Student: Which surface of this NAD(P)-binding domain-containing protein does the binder cover?

Target: MTQLSKTFLVLGGTGGTGKHFITLALQDGQYVRALVRTPSKLPTEPSGNLEVVQGSITDDEVDTDRLVKGVDYVIAMLGDREAQETTKICTAFVKKLVPSMRKHGVKRFLYQAGALGRPYRGSLGVSLWAFRNIVARSYDGQHKDNEAVHDYLLTEANDIEWMIHRAGIGGDGPSKGRLERSKTTPNIGTFEDCAKYNYRTIMDESAVHTCDYSCYGK

Starting minibinder: RRRRRRRERRRRFEEDLARALVAIFRHYFGDDAARALRDPEAFREFVKDVKTLLEFAKYFRRFMDD

Computed backbone of the complex, before any changes:
Amino acid sequence: MTQLSKTFLVLGGTGGTGKHFITLALQDGQYVRALVRTPSKLPTEPSGNLEVVQGSITDDEVDTDRLVKGVDYVIAMLGDREAQETTKICTAFVKKLVPSMRKHGVKRFLYQAGALGRPYRGSLGVSLWAFRNIVARSYDGQHKDNEAVHDYLLTEANDIEWMIHRAGIGGDGPSKGRLERSKTTPNIGTFEDCAKYNYRTIMDESAVHTCDYSCYGK
Amino acid sequence: RRRRRRRERRRRFEEDLARALVAIFRHYFGDDAARALRDPEAFREFVKDVKTLLEFAKYFRRFMDD
Repeated sequence: MTQLSKTFLVLGGTGGTGKHFITLALQDGQYVRALVRTPSKLPTEPSGNLEVVQGSITDDEVDTDRLVKGVDYVIAMLGDREAQETTKICTAFVKKLVPSMRKHGVKRFLYQAGALGRPYRGSLGVSLWAFRNIVARSYDGQHKDNEAVHDYLLTEANDIEWMIHRAGIGGDGPSKGRLERSKTTPNIGTFEDCAKYNYRTIMDESAVHTCDYSCYGK
Repeated sequence: RRRRRRRERRRRFEEDLARALVAIFRHYFGDDAARALRDPEAFREFVKDVKTLLEFAKYFRRFMDD
């Protein structure tokens, strides 16, 4: 019997990291279901392994049961700074998604958060604290939404095999190397490197129930 | 008018970055700059935190300019 392909549900697939993740998964022979607001932003994909579902995580009509049915892995690479100024849109969606995941027996979930959210009942190191509270104050809603996602998963959804990547602000550019999971050291990864990290990490059982940075090795 | 707002945002960013650097310095050394010379372990940790701040600030600045 040959190895069976896995099915990934991708949320935020049109973002920088998201596009790289979809490409990587499809090149590796996986099936991808992507929820996207604007389907034309996804690359043309000839294999037929990409299923595009048009919609937004903020739509009341988004059918999370339909999204997770038959899925092996769920990955969310979400954010909308303006919407998150007033509403925890990512937390609200995750709270809809998790019950559907339970109903359909889908357990594995990687949530890419920013590095500037504090861990549950913890604090940021001084550098990220200063950056968040002095330099990047206008993005506070994003960080609070990401904190609320972690709080929810840890306190109410520990039966889900969730993991949180506290990614630095990414950008385009050639690979800078291999990102590794780190409890203590944050780095800024490229979109490509973050996508490769997410792809390895979602399949790594040792990362389940962690909320860690990624950093380049020594 | 757009040019003026862009210039003003860059100036504010630089002022905020300076305040963040001061905040990190005070975390390690308070108001005693000479302590940096007397405590090499704390100085090494200070340098690591400054490098992290500057890395994040570099990419944040690129986002602001877009």

Tutor: Its first and third helices cover a largely hydrophobic helical stretch of the target, Val126 to Val135, and neighbouring loops around Ile169 and Ile188. All structures and binding outcomes here are predictions, with no measured affinities behind them.

Student: What happens with the swaps T52H and E55L?

Tutor: The variant ranks far worse than the parent sequence, our best design so far. The binder's Glu55 hydrogen-bonds to the target's Asn187 and Ile188 backbone, which leucine cannot do. His52 also loosens contact with the target's Ser127, so either swap could contribute.

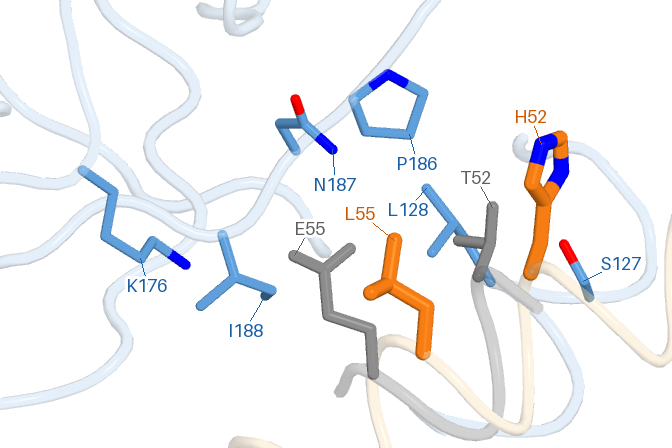
E55L and T52H near the target's Ser127, Asn187 and Ile188, with old side chains gray, new ones orange and target residues blue. Only one of the repeated predictions is pictured each time, with dashes for its possible hydrogen bonds; the description keeps to bonds found in a majority of the models.

Student: How about L17Y, D49E, F60M and F63Y?

Tutor: They are predicted to impair binding. The binder's Phe60 lies against the target's Phe131, Val135, Ala136, Tyr139 and Ile169, and methionine misses the last two. That seems the likeliest cost, since Glu49 still hydrogen-bonds to the target's Ser127 and both tyrosines stay peripheral.

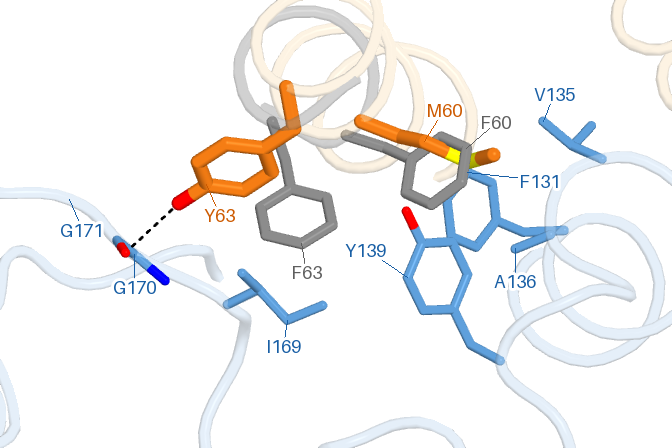
F60M and F63Y with the target's Phe131, Tyr139, Ile169 and Gly170.

Student: And L17M, A20V, F60M and F63I?

Tutor: This variant ranks much lower. The binder's Met17 reaches the target's Phe131, but Met60 retains only that same partner, and Ile63 has no steady contact. A flexible chain may fill this hydrophobic patch less well than a broad ring.

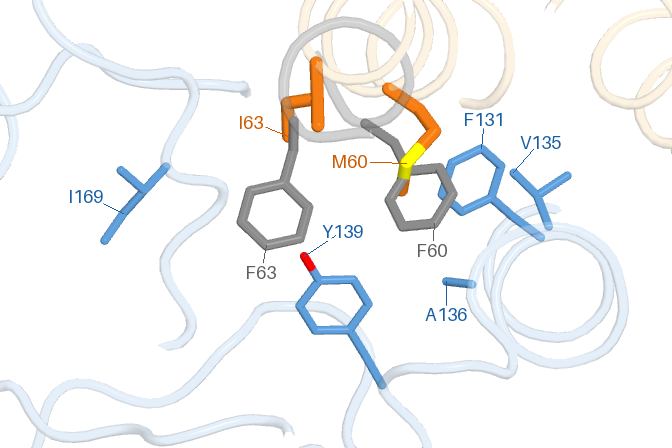
F60M and F63I with the target's Phe131, Val135 and Tyr139.

Student: What do F13L and T52I do?

Tutor: The ranking holds about level. The binder's Ile52 extends threonine's contact with the target's Ser127 to Leu128 and Pro186, while Leu13 largely lets go of the target's Val135. These effects could cancel, or both be small.

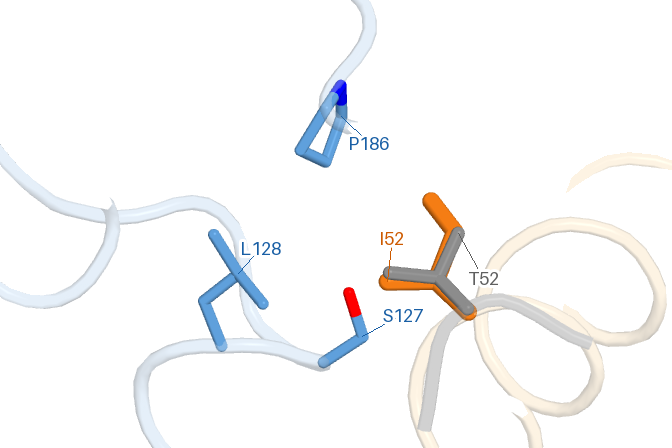
T52I with the target's Ser127, Leu128 and Pro186.

Student: What about D49T and F60K?

Tutor: They are predicted to impair binding severely. The binder's Thr49 loses aspartate's hydrogen bond to the target's Ser127. Lys60 keeps only the target's Phe131 and Val135, and brings a charge to a greasy surface, which is probably costly.

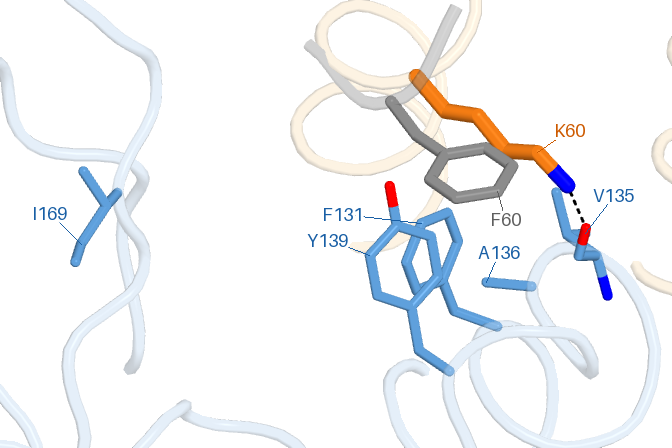
F60K with the target's Phe131, Val135, Tyr139 and Ile169.

Student: And R19A with T52I?

Tutor: The rank is essentially unchanged. The binder's residue 19 only grazes the target's Ile134 either way. Ile52 again adds the target's Leu128 and Pro186, so that extra packing appears insufficient by itself.

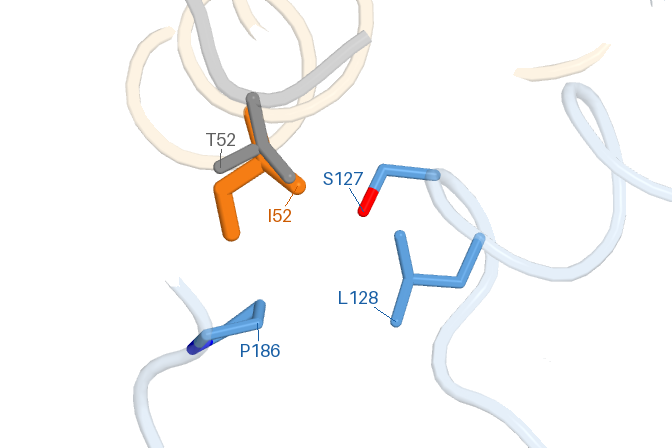
T52I beside the target's Ser127, Leu128 and Pro186.

Student: How do D16W, T52Q, F56L and F60I fare?

Tutor: The variant ranks far lower, and its placement is too uncertain to describe new contacts. It gives up the binder's Asp16, salt-bridged to the target's Arg137, and both central rings, including Phe56, which nestles among the target's Leu128, Phe131, Pro186 and Ile188. Any of these losses could matter.

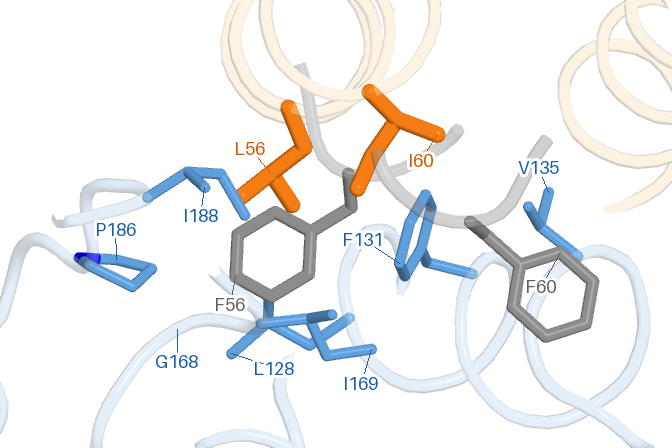
F56L and F60I with the target's Leu128, Phe131, Ile169 and Ile188.

Student: What about A23V, K48R, T52I and M64I?

Tutor: This variant ranks better and becomes the parent sequence. Where alanine only brushes the target's Ile134, the binder's Val23 rests against it and Trp129. Arg48 hydrogen-bonds to the target's Thr185 and Thr184 backbone, where lysine has no steady contact. Ile52 packs as before, and Ile64 stays off the interface. Val23 and Arg48 are plausible contributors, though neither is isolated.

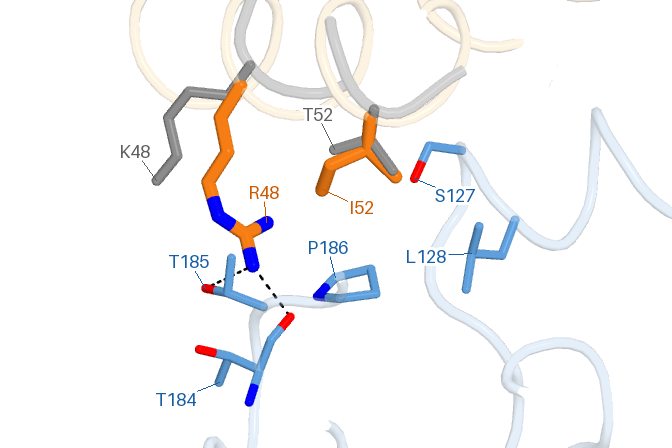
T52I and K48R with the target's Leu128, Thr184, Thr185 and Pro186.

Student: And R19A, I52Q, Y59A and D66Q?

Tutor: Predicted binding stays about the same. The binder's Gln52 keeps isoleucine's partners and hydrogen-bonds to the target's Ser127, while Ala59 trades the target's Gly170 for Ile169. Positions 19 and 66 offer little contact. The binder's Arg48 and Asp49 lose their hydrogen bonds, perhaps offsetting any gain.

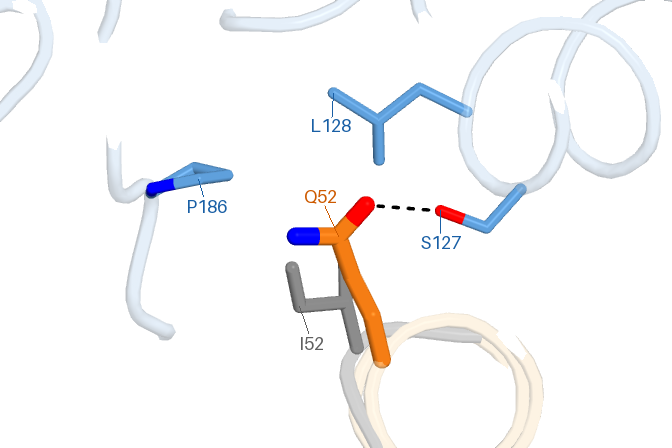
I52Q with the target's Ser127, Leu128 and Pro186.

Student: What do F13N and A57G do?

Tutor: Together they rank worse. The binder's Asn13 largely loses phenylalanine's hydrophobic contact with the target's Val135. Gly57, like alanine, merely skims the target's Phe131, but glycine may destabilize the binder's third helix.

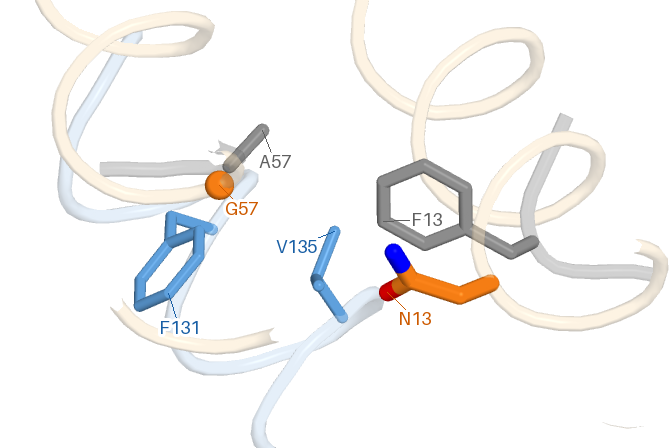
F13N and A57G with the target's Phe131 and Val135.

Student: How about D49M and E55V?

Tutor: The pair is predicted to impair binding. The binder's Met49 hydrogen-bonds to the target's Ser127 only through its own backbone. Val55 still touches the target's Ile188 but loses glutamate's hydrogen bonds, and those of the binder's Arg48 also disappear. This edge seems to favor polar partners.

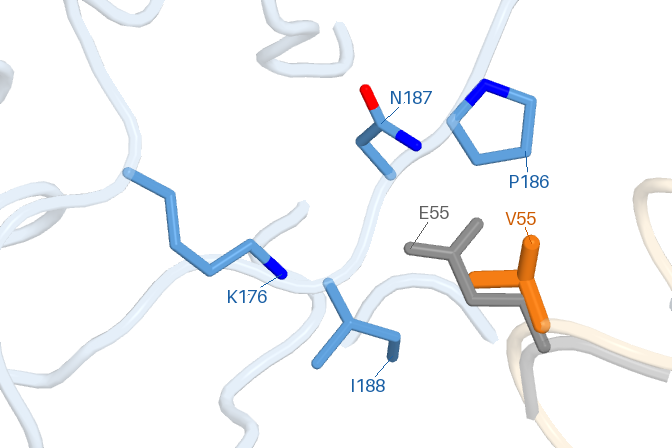
E55V with the target's Pro186, Asn187 and Ile188.

Student: And F13M, D16N, V23L and A57G?

Tutor: The variant ranks lower. The binder's Met13 and Leu23 preserve their predecessors' contacts. Neutral Asn16 exchanges the salt bridge to the target's Arg137 for a hydrogen bond to the Ile134 backbone. The missing charge or the helix glycine could be responsible.

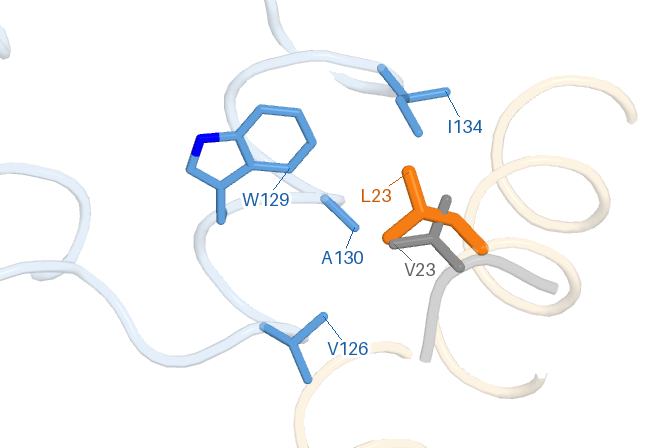
V23L with the target's Trp129 and Ile134.

Student: What about A34G and Y59A?

Tutor: They are predicted to improve binding, and this variant becomes the parent sequence. The binder's Ala59 touches the target's Ile169 and Ile188, where tyrosine touches Gly170 and Ile188. The binder's Phe56 and Phe60 also gain Ile169, suggesting that less bulk lets the helix settle closer. Still, Y59A brings no net gain in its earlier combination, and Gly34, away from the interface, may contribute in ways contacts don't show.

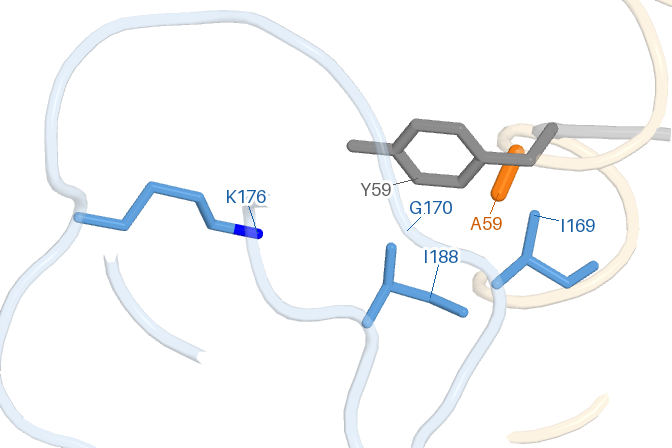
Y59A with the target's Ile169, Gly170 and Ile188.

Student: How do D16N, L17Y, Y28L and I52V fare?

Tutor: That combination ranks far worse. The binder's Asn16 again lacks the salt bridge, and Leu28 loses tyrosine's light touch on the target's Val126. Tyr17 remains marginal and Val52 keeps isoleucine's partners. The lost charge pair is a suspect, though contacts don't fully explain so large a drop.

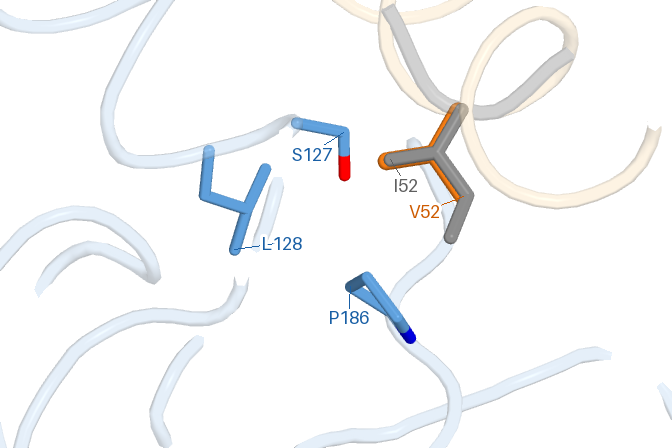
I52V with the target's Ser127, Leu128 and Pro186.

Student: And R19P, I52Q, F60M and R62K?

Tutor: The variant ranks much lower. The binder's Met60 loses the target's Val135 and Ile169, and Lys62 lacks arginine's hydrogen bond to the target's Gly170 backbone. Pro19 contacts the target's Ile134 but probably strains the binder's first helix. Gln52, tolerated earlier, again hydrogen-bonds to the target's Ser127.

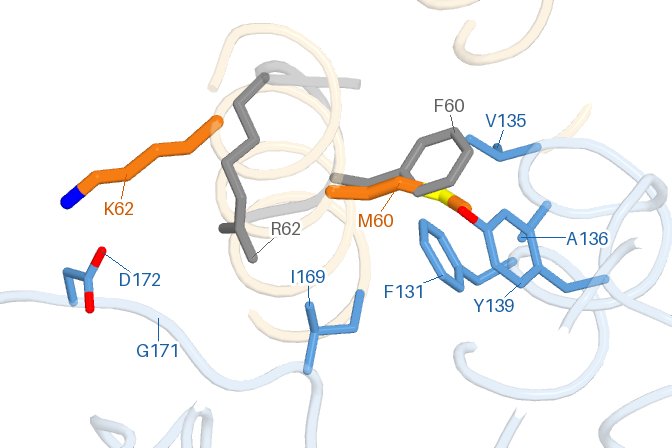
F60M and R62K with the target's Val135, Ile169 and Asp172.

Student: What about R19I and D66Q?

Tutor: They leave the ranking about where it is. The binder's Ile19 meets the target's Ile134 more fully than arginine does, apparently to little effect, and terminal residue 66 has no steady contact either way.

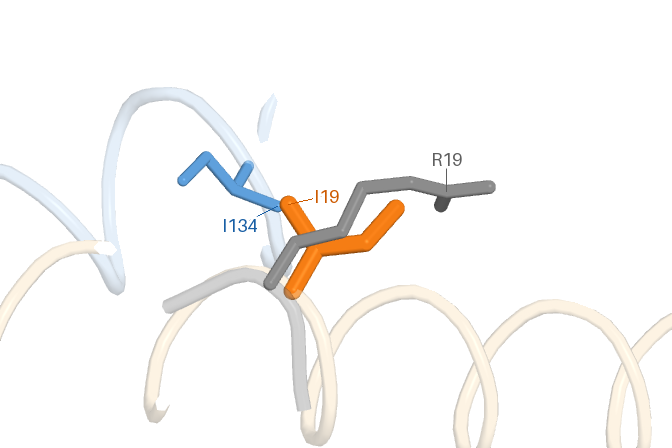
R19I with the target's Ile134.

Student: And H27I, D49Y, L53S and E55Q?

Tutor: These are predicted to impair binding greatly, with no reliable placement on the target. The binder gives up His27 and Leu53, which cover the target's Val126 and Phe131, and both hydrogen-bonding acids, Asp49 and Glu55. Their individual costs cannot be separated.

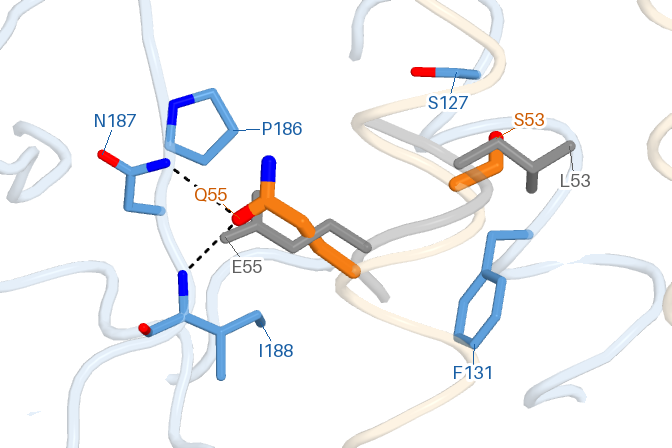
E55Q and L53S with the target's Phe131, Asn187 and Ile188.

Student: Which design is best overall?

Tutor: The one carrying A23V, A34G, K48R, T52I, Y59A and M64I. It ranks higher than the start, and its interface is confidently predicted.

Final sequence: RRRRRRRERRRRFEEDLARALVVIFRHYFGDDAGRALRDPEAFREFVRDVKILLEFAKAFRRFIDD

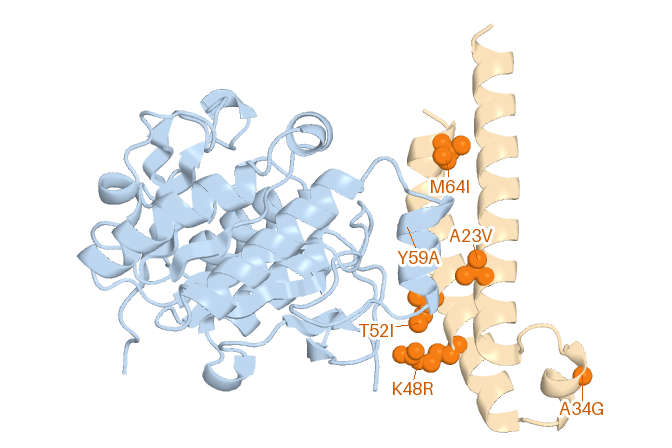
The final complex, with the target pale blue, the binder pale orange and side chains differing from the start as orange spheres.

Student: So what does this target want from a binder?

Tutor: The predictions favor aromatic rings at binder positions 56 and 60, with Leu53 alongside, covering the hydrophobic surface around the target's Phe131 and Ile169. Around them, they favor the binder's Asp16, Asp49 and Glu55, paired with the target's Arg137, Ser127 and Asn187 respectively. Every variant replacing one of these binder residues ranks lower, though always with other swaps present.

The best design also has valine at 23 against the target's Trp129, arginines at 48 and 62 hydrogen-bonding to target loops, and a small side chain at 59. Binder position 52 accepts isoleucine or glutamine, and 13 seems to prefer a hydrophobic residue. The predictions argue against flexible or charged replacements for Phe60, loss of the interface acids, and probably proline at 19 or glycine at 57 within the binder's contacting helices.